The starting design was a 117-residue nanobody set against the hydrogenase maturation factor HypC. Binding effects and structures described here were all calculated, and none was measured. Numbering runs sequentially along each chain, without an antibody scheme.

Target: MCLGIPGRIVKIDDADKRLATVDVSGVKRQVNVACIIDDDNPIETCVGEWVLVHVGFAMSRIDEAEAAETLRILHELGEAQAEMEAMRASGLQ

Starting design: QVQLVESGGGLVQSGDSLRLSCTASGRFFEDMLLGWYRQAPGKRRELVADILNPENAKYADSVKGRFTISRDNTKDTVYLQMNSLKPEDTAVYYCNAQTGGTPDEYWGKGTQVTVSS

Predicted starting complex, target first:
């Protein structure tokens, strides 16, 4: 499953390089926003938008409900992995 | 270091088609945003199309429905199929590749496309 990680664009760092800062669950990362800008959606429209981040790109714009659902799914996957590791450490070792 | 080499440009008539190719060397191509830009005399360089994966191809309004961008990662090549060419499409076409994050950006030397009426 390759969902991308939801984040919110908080500022444009360099318009010429299409570089923006995205907040991913409290962690700030720089991403390339070239995939989500075009004639109808200039780079200035990006600030405040939710996006899916993958391989250092903002892949697509998403709404807040979509972002919340995706984050919920990713959190559940991380908890499942953590639970399996805890079971390995306590019982099978 | 990525080196980009364009080919496929030339002189054609209005209504004709051309296919541009751009081949990369020097490193893995798969995580790069690949694109075609063009610059007509006296004008700014403008985005024509870019593609990260098949789901994320993007086009300038002036070429939508006529041009198609595609990539073949096994050949480290990006293509621009240009159909129904118009004199307004006359320009030097440049291949572009970008990485994500703190991006490196690479440009080819360009290939001339001239469309006569």
């Amino acid at each position: 499953m390759c969902l991308g990680i939801p984040g919110r664009i908080v500022k444009i760092d360099d318009a010429d390089k299409r570089l923006a800062t995205v907040d991913v669950s409290g962690v700030k990362r720089q991403v390339n926003v070239a995939c989500i800008i075009d004639d109808d959606n200039p780079i200035e429209t990006c600030v405040g938008e939710w996006v899916l981040v993958h391989v250092g790109f903002a892949m697509s714009r998403i709404d807040e409900a979509e972002a919340a659902e995706t984050l919920r799914i990713l959190h559940e996957l991380g908890e499942a992995q953590a639970e399996m590791e805890a079971m390995r450490a306590s019982g099978l070792q | 270091q990525v080196q980009l080499v364009e080919s496929g440009g030339g002189l054609v008539q209005s209504g004709d088609s051309l296919r541009l190719s751009c081949t990369a060397s020097g490193r893995f191509f798969e995580d790069m945003l690949l694109g075609w830009y063009r610059q007509a005399p006296g004008k700014r360089r403008e985005l024509v199309a870019d593609i990260l994966n098949p789901e994320n191809a993007k086009y300038a309004d002036s070429v939508k429905g006529r041009f198609t961008i595609s990539r073949d990662n096994t050949k480290d090549t990006v293509y621009l199929q240009m159909n129904s060419l118009k004199p307004e499409d006359t320009a030097v076409y440049y291949c572009n590749a970008q990485t994500g994050g703190t991006p490196d950006e690479y440009w080819g030397k360009g290939t001339q496309v001239t469309v006569s009426s």

The binder's Leu33 (CDR1) and Leu52 (CDR2) rested on target Cys35 and Phe57, while its Lys58 (CDR2) hydrogen-bonded to the backbone of the target loop at Ala34 and Ile37. CDR3 lay along target Arg18, Leu19, Asn32 and Gly56. Each candidate carried two substitutions in the binder and was compared with the template, the best design up to that point.

The first candidate combined Leu52Glu with Pro103Val. Leu52 had packed against target Cys35, Phe57 and Met59, and Pro103, in CDR3, against target Leu19. The pair yielded a far looser predicted binder, with no reliable placement on the target. Burying a carboxylate among nonpolar side chains is costly, which makes the glutamate a plausible cause.

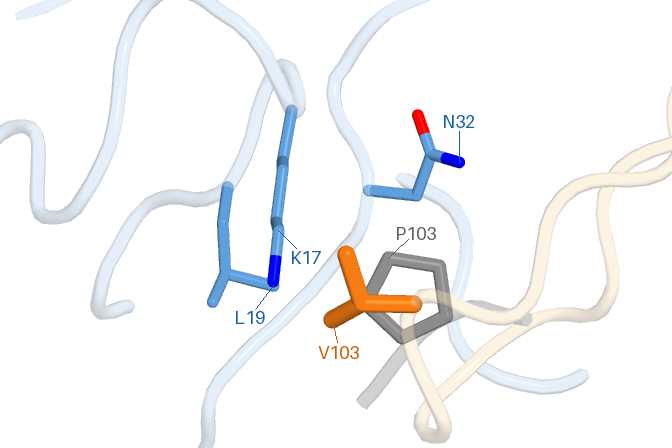
Pro103Val overlaid on the template's pose near target Lys17, Leu19 and Asn32, with the old side chain gray, the new one orange and target residues blue. Here and below, any dashes link polar atoms that lie close in one sampled model; the text goes by what most predictions agree on, which may be fewer bonds.

Next, Leu33Lys and Thr99Val replaced a leucine lying on target Cys35 and Phe57 and a CDR3 threonine whose backbone bonded to target Asn32. The computed effect on binding was a large reduction, and the binding orientation became uncertain. Valine keeps the same backbone groups, so suspicion fell mainly on the charge brought to a greasy surface.

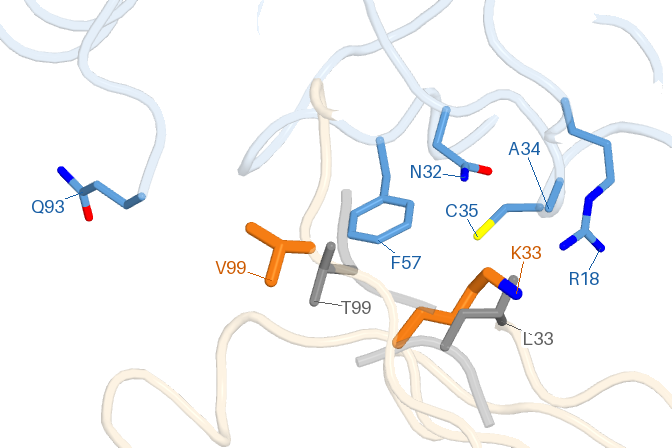
Leu33Lys and Thr99Val with target Asn32, Cys35 and Phe57.

Asn53Ser, at a CDR2 position that grazed target Met59, came with Thr99Pro, at the residue bonded to target Asn32. With both in the sequence, predicted affinity was about unchanged, and the template stayed. Ser53 had no lasting contact, and Pro99, lacking a backbone NH, only brushed target Phe57. Binder Lys58 lost its backbone bonds, but binder Tyr37 and Asp50 gained polar contacts with target Arg18, perhaps compensating.

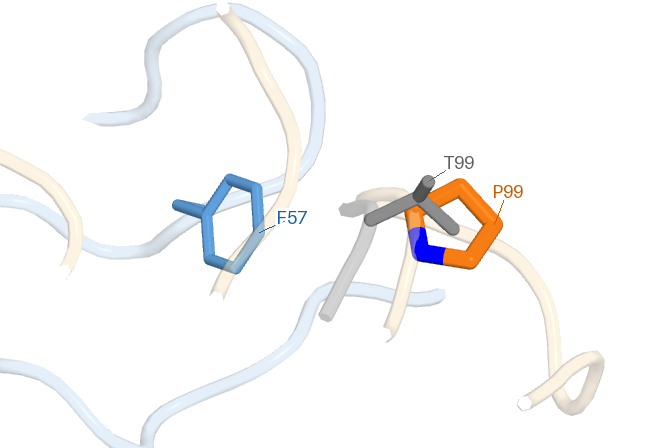
Thr99Pro beside target Phe57.

Leu33Gly and Gly100Ala altered the leucine on target Cys35 and Phe57 and a CDR3 glycine lightly touching target Asn32, Val55, Gly56 and Phe57. Modelled binding afterwards was greatly reduced, and no convincing complex formed. Stripping the leucine may have left a cavity, while even a methyl group may have crowded the glycine's spot.

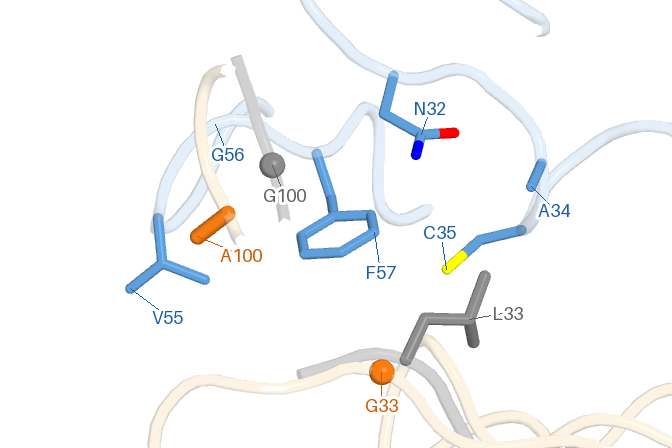
Gly100Ala and Leu33Gly overlaid on the template's pose, with target Asn32, Cys35, Gly56 and Phe57.

Gly101Phe and Pro103Ser both lay in CDR3, where Gly101 had shared a backbone hydrogen bond with target Gly56 and Pro103 had leaned on target Leu19. Against the template, this candidate was predicted to bind better, and it became the new template. Phe101 kept the bond and packed on target Val55 and Gly56. Ser103 still touched Leu19 and added hydrogen bonds to target Asn32 and the Lys17 backbone. Both plausibly helped, one by covering nonpolar surface and the other by finding polar partners.

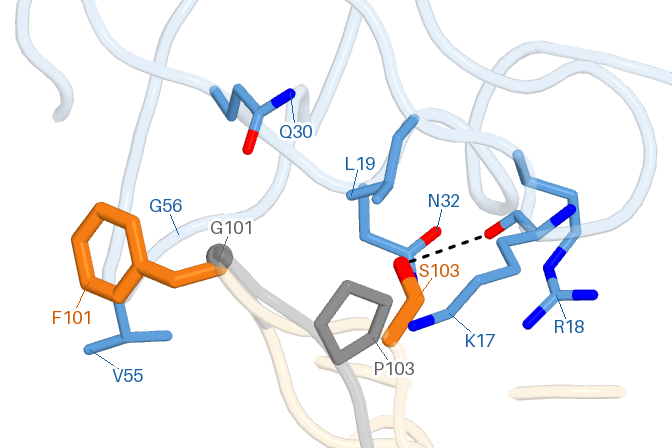
Gly101Phe and Pro103Ser among target Lys17, Leu19, Asn32, Val55 and Gly56.

Asn53Gly and Lys58Asn changed a residue skimming target His54 and Met59 and a lysine now lying against target Cys35. They gave a much weaker predicted binder. Neither new residue held a contact, and binder Leu52 slipped off Cys35. The shorter side chains probably left CDR2 with too little reach.

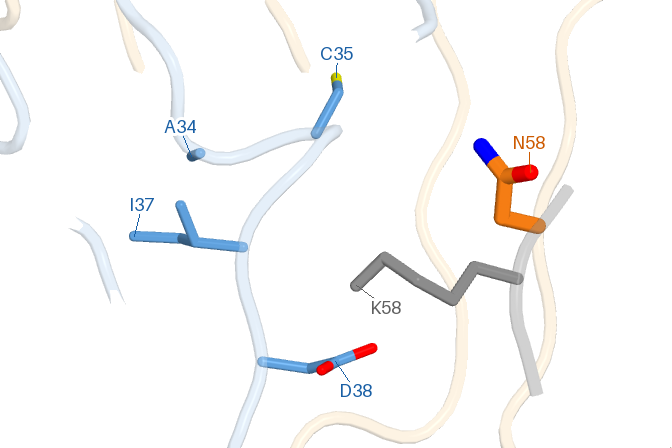
Lys58Asn near target Ala34, Cys35, Ile37 and Asp38.

Leu33Phe, on target Cys35 and Phe57, was paired with Glu105Asp, at a CDR3 residue only just reaching target Arg18 in this template. The predicted effect was a steep reduction in binding. Yet Phe33 added target Ala34 to its contacts, and Asp105 formed a salt bridge with Arg18. Binder Asp31 did leave target Val55, but the contacts do not explain so large a drop.

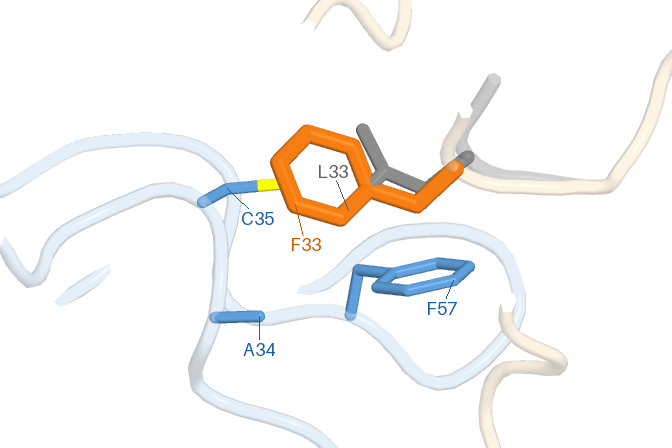
Leu33Phe against target Ala34, Cys35 and Phe57.

Met32Leu and Asn53Ile replaced two marginal contacts, that of CDR1's Met32 with target Phe57 and that of Asn53 with target His54 and Met59. Once they were in place, expected affinity was higher, and both were carried forward. Leu32 remained peripheral, whereas Ile53 packed against Met59. A branched hydrocarbon suits methionine's nonpolar side chain, so the isoleucine was the likelier contributor, although it was not tested alone.

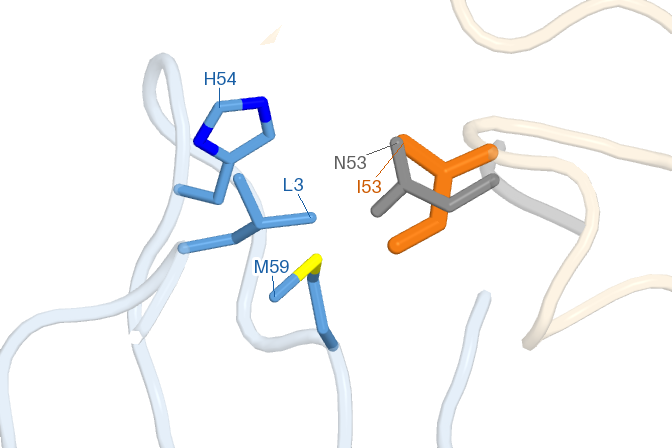
Asn53Ile with target Leu3, His54 and Met59.

Leu32Ile changed the binder residue at the edge of target Phe57, and Lys58Val the lysine that packed on target Cys35 and bonded to the Ala34 backbone. Computed binding was sharply reduced. Ile32 stayed marginal, and Val58 kept the packing without the hydrogen bond. Lysine may have suited this site because it offers both a hydrocarbon stem and a donor at its tip.

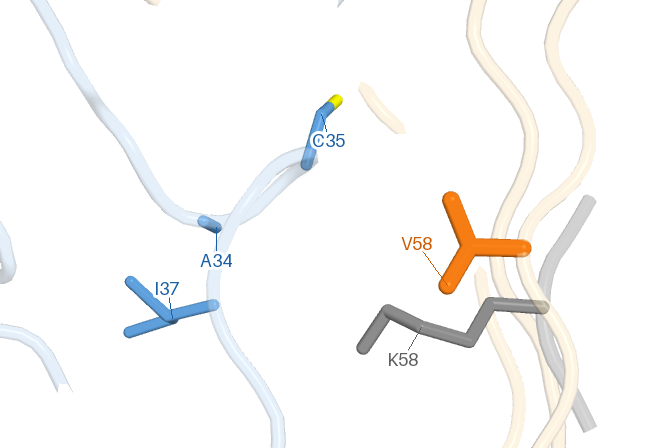
Lys58Val beside target Ala34, Cys35 and Ile37.

Lys58Asn returned, again at target Ala34 and Cys35, now with Asp104Gln at a CDR3 residue that grazed target Lys17. The candidate was predicted to be far worse than the template. Asn58 scarcely met Cys35, Gln104 had no persistent partner, and binder Thr102 lost its backbone bond to Lys17. Asparagine can donate hydrogen bonds but was probably too short here; losing a negative charge near Lys17 may also have hurt.

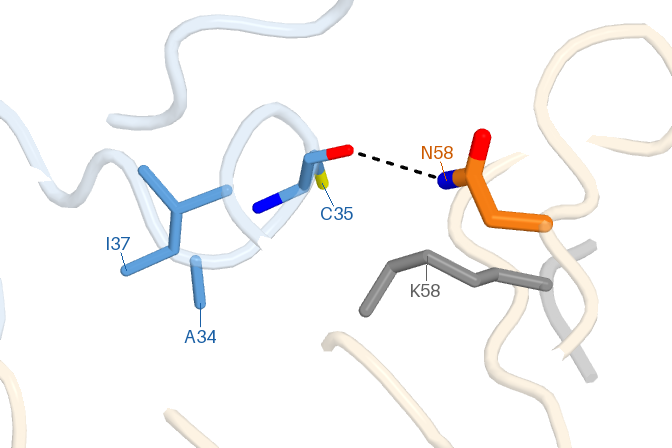
Lys58Asn alongside target Ala34, Cys35 and Ile37.

Leu33Arg and Phe101Val exchanged the leucine on target Cys35 and Phe57 and the ring that now lay across target Arg29, Val55 and Gly56. The result was a far looser binder in the prediction. Arg33 still packed on Phe57 but sat close to the like-charged target Arg18, and Val101 made only glancing contacts. Binder Gln98 and Thr99 lost their bonds to target Asn32. Repulsion and lost surface could both have contributed.

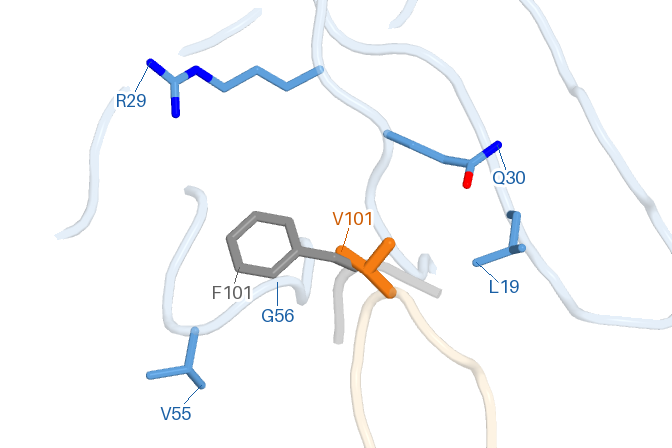
Phe101Val with target Leu19, Arg29, Gln30, Val55 and Gly56.

Gln98Leu and Gly100Val involved a CDR3 glutamine hydrogen-bonded to target Asn32 and the glycine beside target Val55 to Phe57. Their modelled effect on binding was a severe reduction, with no dependable docking arrangement. Leucine's side chain cannot hydrogen-bond, and valine may have been too bulky for the glycine's place.

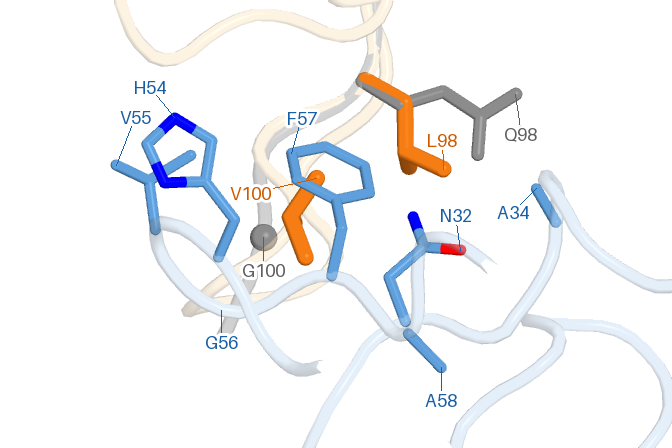
Gly100Val and Gln98Leu overlaid on the template's pose, near target Asn32, Val55, Gly56 and Phe57.

Lys58Ile, at target Ala34 and Cys35, accompanied Phe101Tyr, at target Arg29, Val55 and Gly56. With these substitutions, predicted affinity was much lower. Tyr101 retained the ring's contacts, while Ile58 packed on Cys35 but could not bond to Ala34. That echoed the valine result and pointed toward position 58, without clearing the tyrosine.

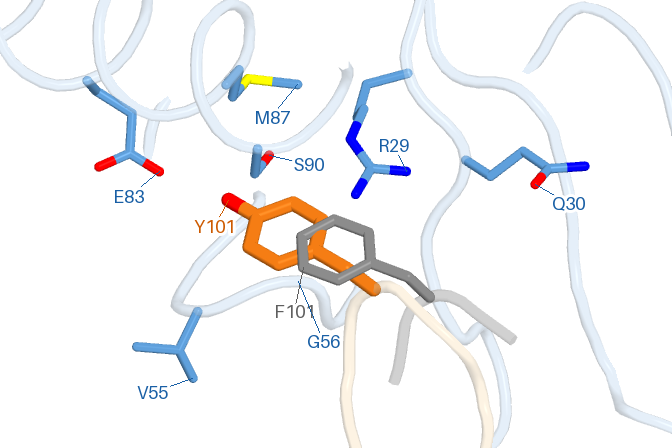
Phe101Tyr over target Arg29, Val55 and Gly56.

Gly100Glu and Asp104Phe replaced the glycine near target Asn32 and Val55 to Phe57 and the aspartate at the fringe of target Lys17. Binding was computed to fall steeply, and the nanobody found no well-defined position. A long, charged side chain probably fitted poorly at position 100, though the phenylalanine may have shared the blame.

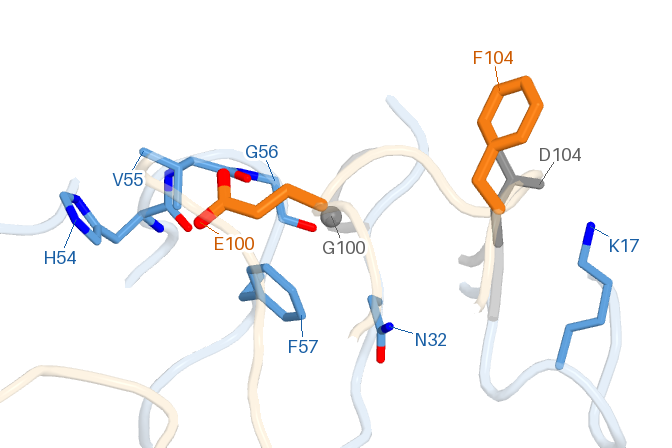
Gly100Glu and Asp104Phe overlaid on the template's pose, with target Lys17, Asn32, Gly56 and Phe57.

Leu52Tyr changed the leucine on target Cys35, Phe57 and Met59, and Thr102Ile the CDR3 residue whose backbone bonded to target Lys17. Set against the template, predicted binding was far worse. Tyr52 gained a hydrogen bond to target His54 but gave up Cys35, and Ile102 only skimmed target Lys17 and Leu19. The larger side chains may have disturbed a close fit.

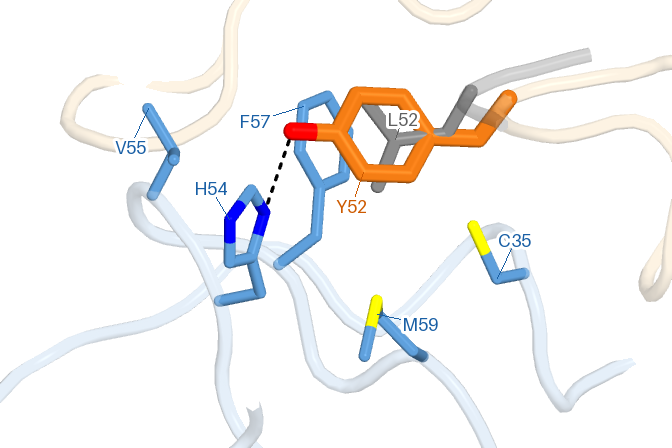
Leu52Tyr among target Cys35, His54, Phe57 and Met59.

Phe28Gly in CDR1 and Asp50Gln in CDR2 replaced residues with no consistent target contact. They yielded a tighter predicted binder, which took over as the template. Gly28 stayed clear of the target, and Gln50 lightly touched target Ala34 and Cys35. These contacts leave the gain unexplained, though removing a charge beside a nonpolar patch might have helped.

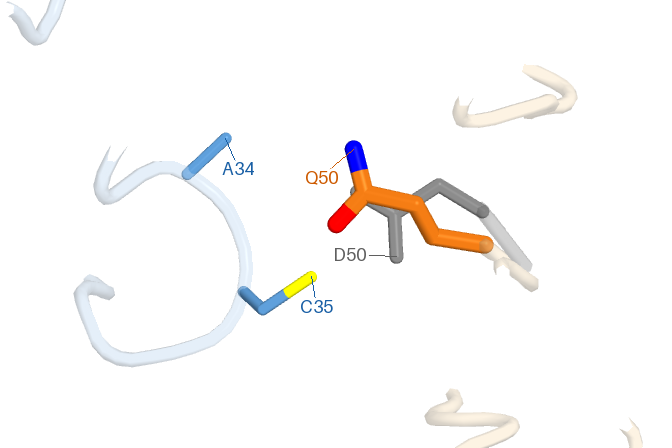
Asp50Gln near target Ala34 and Cys35.

Gly100Asn and Phe101Asn altered the glycine running beside target Asn32 and Val55 to Phe57 and the ring on target Arg29, Val55 and Gly56. The computed effect was a large loss of binding. Asn100 packed on Gly56 and Phe57 and bonded to the Val55 backbone, but Asn101 barely reached target Leu19 and Gln30. Binder Lys58 and Thr102 also lost hydrogen bonds. The new contacts apparently could not offset these losses.

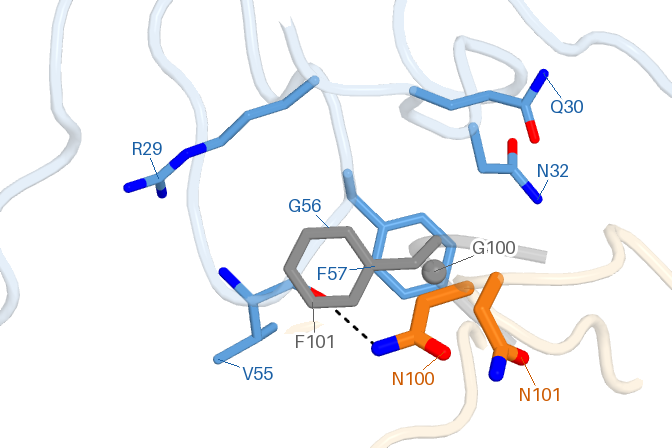
Gly100Asn and Phe101Asn with target Arg29, Gln30, Val55, Gly56 and Phe57.

The best design overall therefore carried Phe28Gly, Met32Leu, Asp50Gln, Asn53Ile, Gly101Phe and Pro103Ser. It had a confidently modelled interface and was predicted to bind far better than the start.

Final design: QVQLVESGGGLVQSGDSLRLSCTASGRGFEDLLLGWYRQAPGKRRELVAQILIPENAKYADSVKGRFTISRDNTKDTVYLQMNSLKPEDTAVYYCNAQTGFTSDEYWGKGTQVTVSS

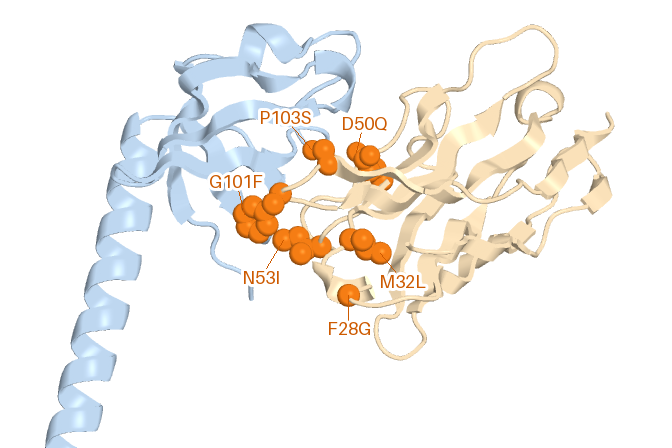
The final complex, with the target pale blue, the binder pale orange and side chains that differ from the start as orange spheres.

For this target, the predictions favored moderately sized hydrophobic side chains over target Cys35, Phe57 and Met59, supplied by binder Leu33, Leu52 and Ile53. They favored a long hydrogen-bond donor, Lys58, for the target backbone at Ala34, Cys35 and Ile37. In CDR3, they favored glycine at 100, a phenylalanine ring at 101 over target Arg29, Val55 and Gly56, and polar residues (Gln98, Thr102, Ser103 and Glu105) toward target Lys17, Arg18 and Asn32. They disfavored charges or aromatic rings at binder positions 33 and 52, glycine at 33, shorter replacements for Lys58, any tested side chain at 100, and small residues at 101. Because substitutions always came in pairs, each of these preferences remained an inference.